Editing a minibinder against a DUF3574 protein

The target is a DUF3574 domain-containing protein from an Acidobacteriota bacterium.

Target sequence: MLQPNSVKITMLFPLFANDRAPFPLETWKWWSRSIIAIGAYHEFFTRGEWEGQFEHHRCVTMILESDQQFEQVEAFLREAREKFGQQVMYLEAANVYFQLV

Starting minibinder: MSKSSEVILRETFEKNGLTVEVIAYKEIYALRIRETSKPDKILFEKYLQRDVDRTVILYMDAPGEGLKIIINLTDDSIDITILSEEEEEEEQ

The two are predicted to dock like this:
Amino acid sequence: MLQPNSVKITMLFPLFANDRAPFPLETWKWWSRSIIAIGAYHEFFTRGEWEGQFEHHRCVTMILESDQQFEQVEAFLREAREKFGQQVMYLEAANVYFQLV
Amino acid sequence: MSKSSEVILRETFEKNGLTVEVIAYKEIYALRIRETSKPDKILFEKYLQRDVDRTVILYMDAPGEGLKIIINLTDDSIDITILSEEEEEEEQ
Repeated sequence: MLQPNSVKITMLFPLFANDRAPFPLETWKWWSRSIIAIGAYHEFFTRGEWEGQFEHHRCVTMILESDQQFEQVEAFLREAREKFGQQVMYLEAANVYFQLV
Repeated sequence: MSKSSEVILRETFEKNGLTVEVIAYKEIYALRIRETSKPDKILFEKYLQRDVDRTVILYMDAPGEGLKIIINLTDDSIDITILSEEEEEEEQ
């Protein structure tokens, strides 16, 4: 079994506001510019395929390359909380094995 | 109503006017955040598969300052920490 050597983070962003309205295009433009400035990422969308999911989300994963990059992620999420009008923003981290081939 | 809804682990942590509760069932976690003075008002609720160790970090606004909630999850433990911005600076 490979030993973990990296941290993968996953961030969740709501697709719709709490009142189910879409967010303005300007919000997603800010989002795109901000995430691109942080680093390489992958994204996917989730919908309620399992019990207990409340919302549809735009999900972003990154393999962290530095502590500075994580600080950028934290600042981004704190600003995103305001821009998306959310009480809480969600991040999770897991240890993974990552190797560039 | 299945037997899989029985509680395996439960942790509750109160700080800064918030109550964070994490309940481990056989296959899922339930995460809930409430205002301590208003227990009927759920500020955040999420369900996770109970399949790998992970750290959940939540960034939220509380009266006066931002809060960072850190939840470490393993097969046999739930560990909840709440940090204010000032406390984060002291730990870094």

Every structure and binding outcome described here comes from computation rather than experiment.

The first step is R54G, and predicted affinity for this variant goes down. The binder's Arg54 sits on its fifth strand and forms a salt bridge with the target's Glu92, whereas glycine only grazes the target's Ala93 and Ala94. Losing the charge pair probably matters, and glycine's flexibility may also loosen the strand. The starting design remains the current lead.

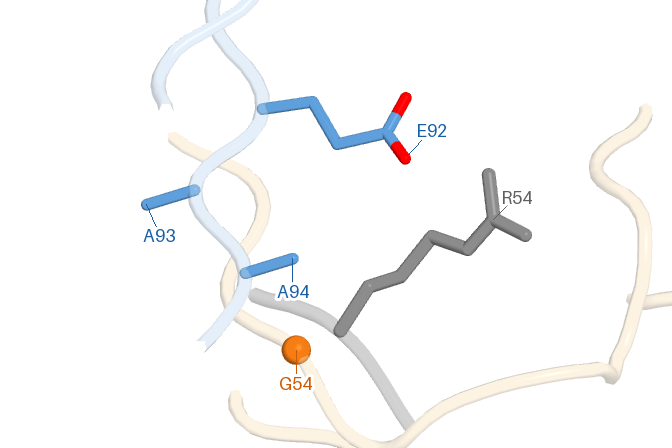
R54G beside the target's Glu92, Ala93 and Ala94, with the old side chain in gray, the new one in orange and target residues in blue. Dashes in these pictures mark polar contacts in a single prediction; some don't hold up in repeat predictions, and the text doesn't count them.

If L48Y is tested, it should come out behind the current lead. On the binder's fourth strand, Leu48 just brushes the target's Tyr90 and Glu92. Tyrosine rests against Tyr90 and hydrogen bonds to it, and other contacts appear elsewhere. These gains do not explain the setback, and the edit is dropped.

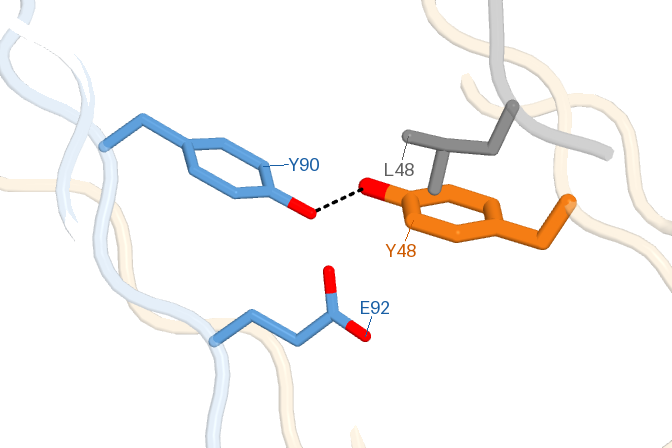
L48Y beside the target's Tyr90 and Glu92.

When it comes to E45F with L58Y, predicted binding gets far worse. In the current lead, the binder's Glu45 has no lasting contact with the target, while its Leu58 lies against the target's Val88 and Tyr90. The variant cannot be placed reliably, so its contacts are unknown and neither edit can be singled out. Both are discarded.

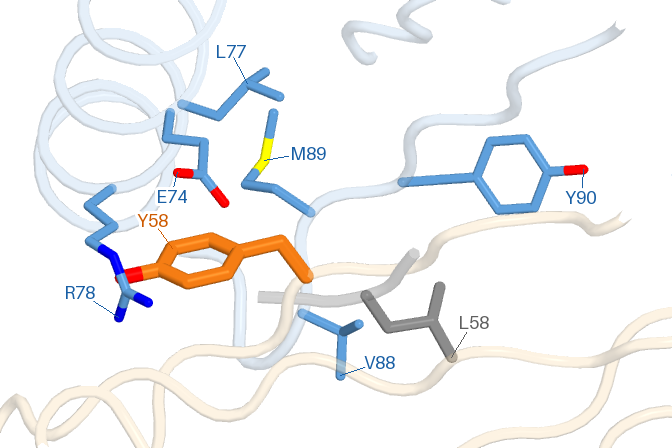
L58Y, with the variant laid onto the earlier design's pose, near target residues including Val88, Met89 and Tyr90.

After L48Y and E88N together, the binder likely binds much more loosely. Its Tyr48 again hydrogen bonds to the target's Tyr90. In the binder's helix, Glu88 has a salt bridge with the target's Arg78, though it also sits near the negatively charged Glu74; asparagine hardly reaches either. The binder's Tyr59 also loses its hydrogen bond to Glu74. Since the pair fares worse than L48Y alone, E88N seems to add harm. Neither is kept.

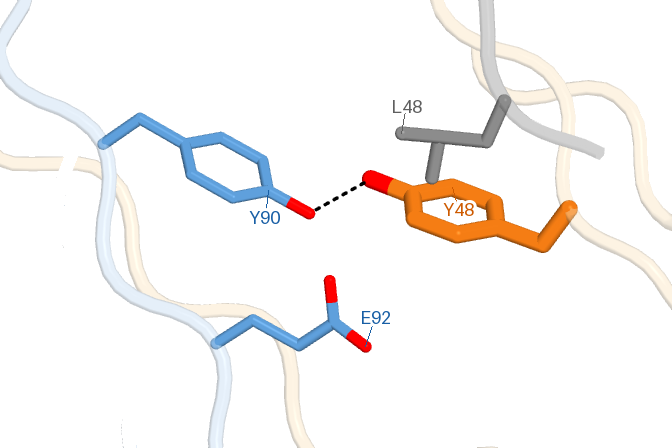
L48Y in the paired variant, with the target's Tyr90 and Glu92.

For I57V with E88F, predicted binding is lower. On the binder's fifth strand, valine retains isoleucine's backbone hydrogen bond and packing with the target's Leu91. The binder's new Phe88 leans on the target's Arg78 but cannot form a salt bridge. Either the missing charge or the smaller strand residue could be responsible, and both edits are left behind.

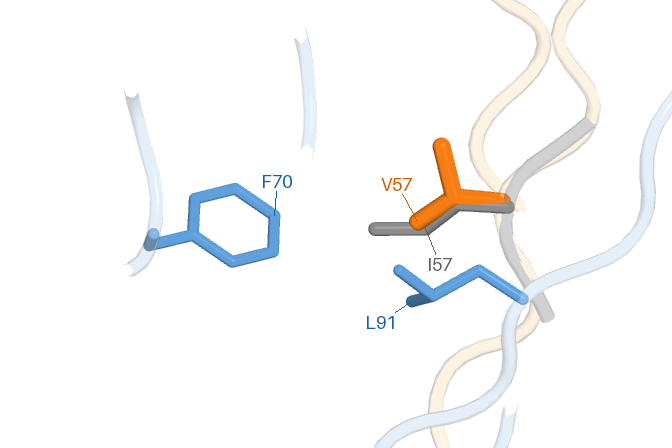
I57V beside the target's Phe70 and Leu91.

Predicted affinity for the variant with K46E and Y59F goes down. The binder's Lys46 lies against the target's Tyr90, a contact that glutamate mostly gives up. At binder position 59, phenylalanine still meets the target's helix at Glu74, Leu77 and Arg78, and adds Leu91, but lacks the hydroxyl that bonds to Glu74. Either loss could contribute, and the starting design stays.

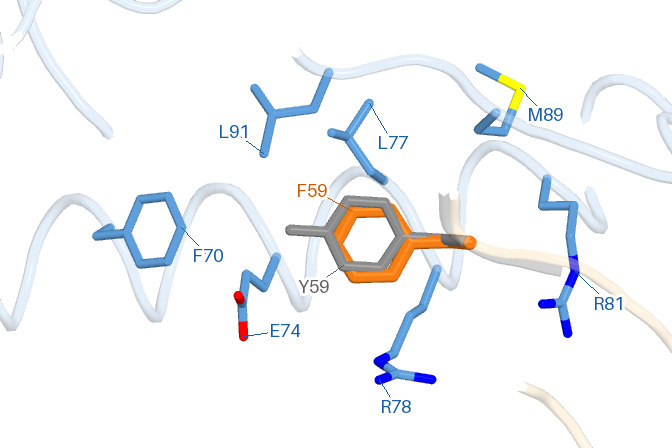
Y59F among target residues including Glu74, Leu77, Arg78 and Leu91.

If D61E is tested, it should come out ahead of the current lead. Asp61, in a binder loop, forms a salt bridge with the target's Arg81. Glutamate still rests against Arg81 without that bridge, and gains backbone hydrogen bonding with the target's Gln87. The benefit plausibly comes from extending the backbone pairing between the proteins. This variant becomes the current lead.

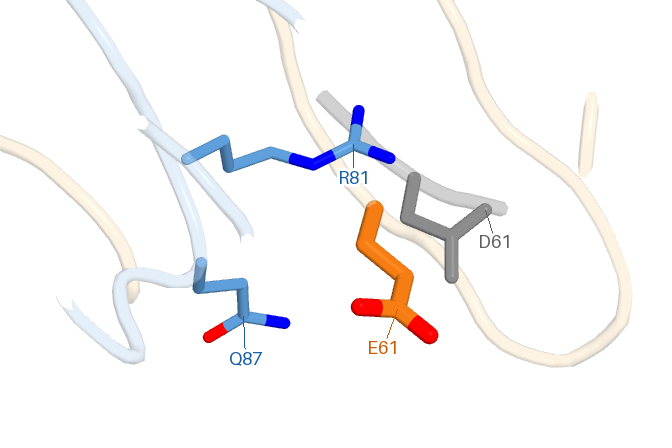
D61E beside the target's Arg81 and Gln87.

Now, when it comes to L43M with Y47R, modelled binding stays where it was. Both sit on the binder's fourth strand. Methionine settles against the target's Gln87, which leucine only skims, while arginine gives up tyrosine's hydrogen bond and packing with the target's Trp50. The binder's Met60 also slips off Gln87. These changes may cancel or may each matter little, and they are not carried forward.

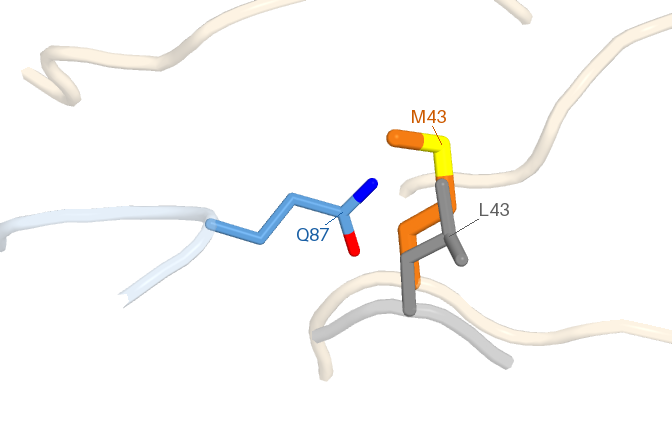
L43M beside the target's Gln87.

After L58F, the binder likely binds far more loosely. Phenylalanine touches the target's Val88 and Tyr90, as leucine does. Further along, however, the binder's Glu61 loses its packing with the target's Arg81 and its backbone pairing with Gln87, and approaches the target's similarly charged Glu82. The bulkier ring may be shifting the neighboring loop. The edit is dropped.

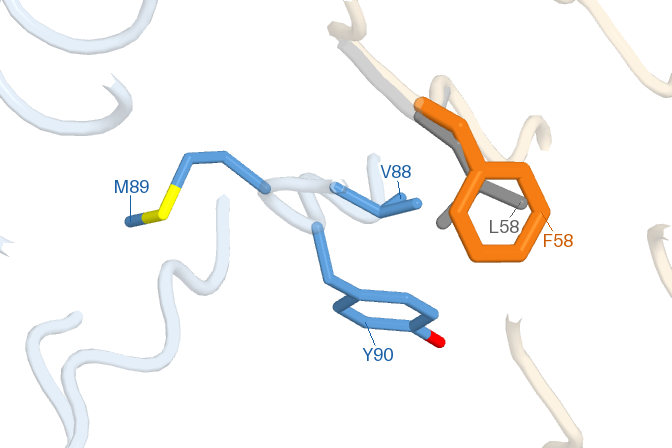
L58F beside the target's Val88, Met89 and Tyr90.

For M1H, expected binding is steady. Neither methionine nor histidine at the binder's N-terminus makes a consistent contact with the target, so there is little to gain or lose. The current lead is unchanged.

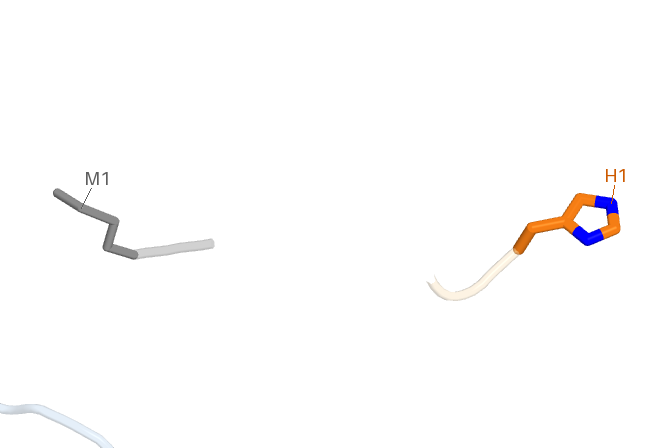
M1H, with the old binder laid onto the new pose and no target residue close enough to draw.

Predicted affinity for the variant with Y47T and E61A goes up. Threonine gives up tyrosine's contacts with the target's Trp50. Alanine keeps the packing with the target's Arg81 and the backbone bonding with Gln87, which suggests that this loop position needs no acidic side chain. The binder's Tyr59 gains packing with the target's Met89, while its Met60 loses packing with Gln87. Neither edit is tried alone, so the credit cannot be divided. Both enter the current lead.

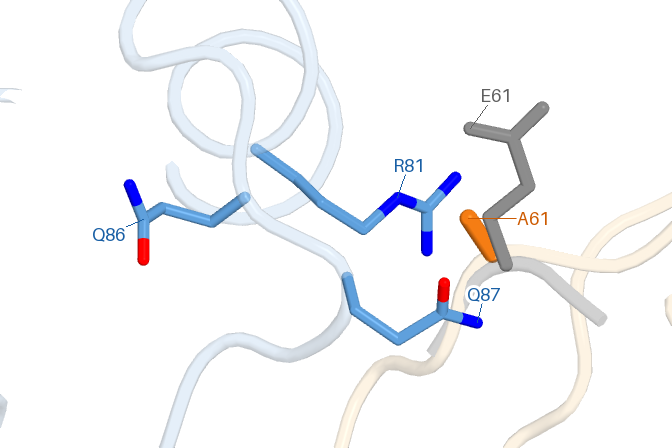
E61A beside the target's Arg81, Gln86 and Gln87.

If R54V and V56A are tested together, they should come out behind the current lead. Valine at binder position 54 touches the target's Glu92 but cannot replace arginine's salt bridge. Alanine at 56 still meets the target's Tyr90, with less nonpolar surface to offer. New contacts with the target's Trp50 and Leu12 apparently do not compensate. The result echoes R54G, although V56A may share the blame, and neither edit is kept.

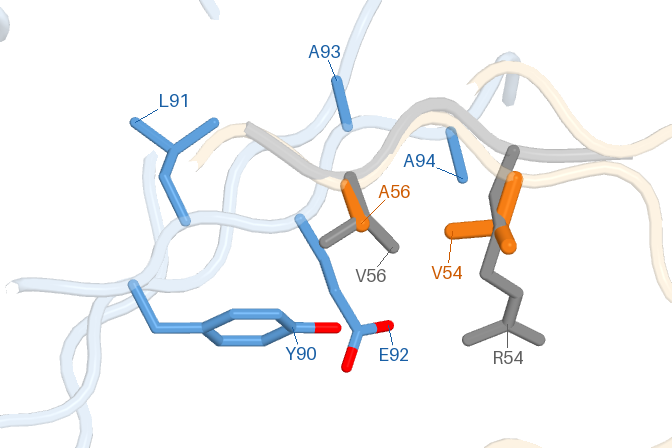
V56A and R54V along the target's strand from Tyr90 to Ala94.

When it comes to L58F on the current lead, now carrying Thr47 and Ala61, computed binding gets worse. The ring retains leucine's contacts with the target's Val88 and Tyr90, but the binder's Tyr59 loses its packing with the target's Met89, and its Ala61 loses a backbone hydrogen bond to the target's Gln87. The drop is smaller than before, yet extra bulk again seems to unsettle the neighbors. Leucine stays.

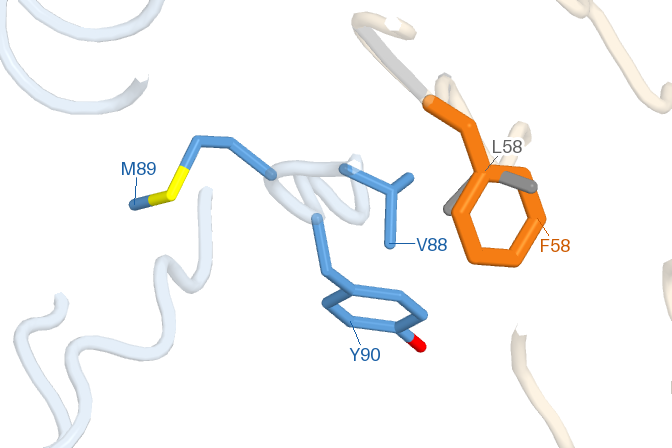
L58F with the target's Val88, Met89 and Tyr90.

After K46R, the binder likely binds as before. Lysine and arginine both lie against the target's Tyr90 from the binder's fourth strand, and either long, positive side chain appears to suit that aromatic ring. The current lead keeps lysine.

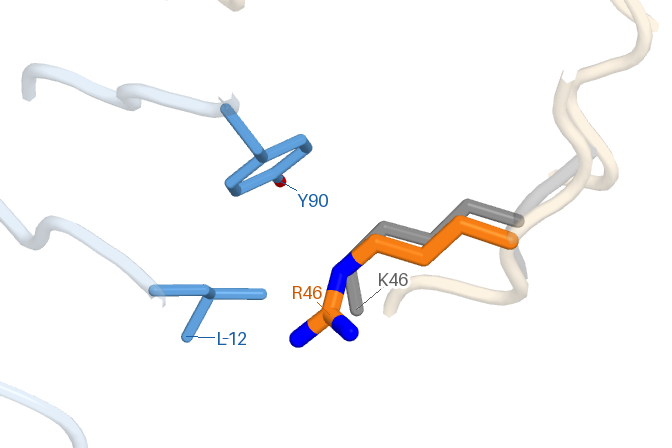
K46R beside the target's Leu12 and Tyr90.

For V52L, predicted binding is steady. Valine in this binder loop makes only glancing contact with the target's Ala94, and the larger leucine does no more. The edit is not adopted.

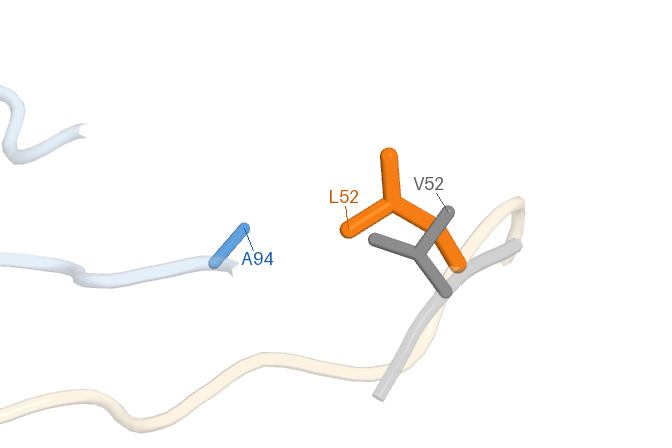
V52L beside the target's Ala94.

Predicted affinity for the M60V variant stays about the same. On the binder's fifth strand, both residues sit against the target's Val88 and make a backbone hydrogen bond to its Arg81. A shorter nonpolar side chain seems sufficient, though the current lead retains methionine.

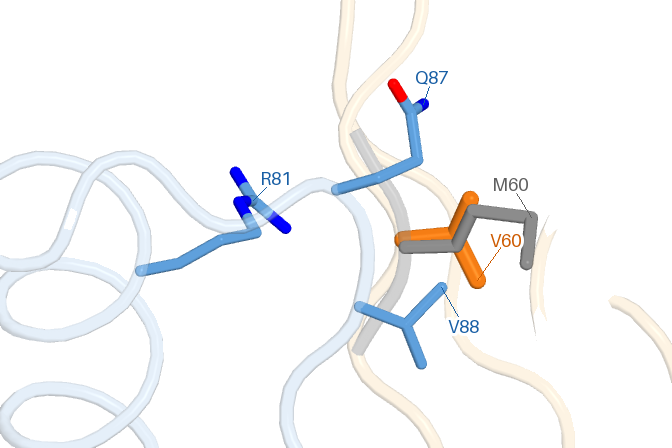
M60V beside the target's Arg81, Gln87 and Val88.

The best design overall comes from D61E followed by Y47T with E61A, so it differs from the start by Y47T and D61A. It is predicted to bind far better than the starting design, and its interface is modelled with confidence.

Final sequence: MSKSSEVILRETFEKNGLTVEVIAYKEIYALRIRETSKPDKILFEKTLQRDVDRTVILYMAAPGEGLKIIINLTDDSIDITILSEEEEEEEQ

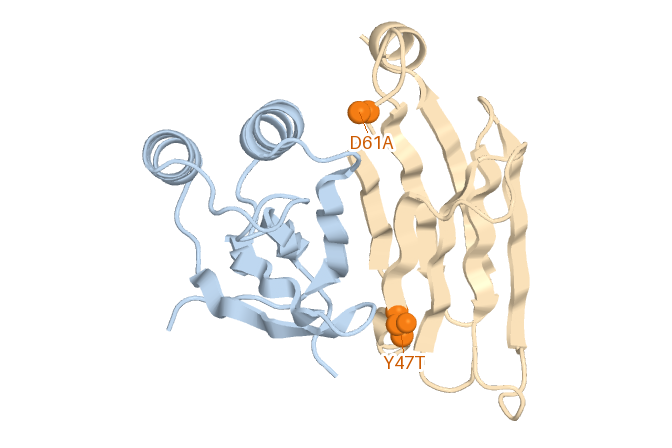
The final complex, with the target in pale blue, the binder in pale orange and the side chains changed by Y47T and D61A as orange spheres.

The predictions favor a binder that pairs a strand with the target's own. Binder residues Thr55, Ile57, Tyr59 and Ala61 bond backbone to backbone with the target's Ala93, Leu91, Met89 and Gln87, respectively. At position 61, that pairing appears to matter more than charge, and alanine is enough. Alongside it, the binder's Phe44, Val56, Leu58 and Met60 cover the target's Val88 and Tyr90 with nonpolar side chains, joined by lysine or arginine at 46. Valine also serves at 60.

Around this core, the favored binder has arginine at 54 for the target's Glu92, glutamate at 88 for its Arg78, and tyrosine at 59 and lysine at 68 for its Glu74. The case for arginine is the clearest, since 59 and 88 change only in paired edits and 68 is never varied. Binder positions 1 and 52 tolerate the swaps tried, and 47 does not need its aromatic ring.

The predictions argue against an aromatic ring at binder position 58, tyrosine at 48, and removing the charges at 54 or 88. They also caution against judging an edit by its own contacts: a side chain can keep or add them while the design as a whole is expected to bind more weakly.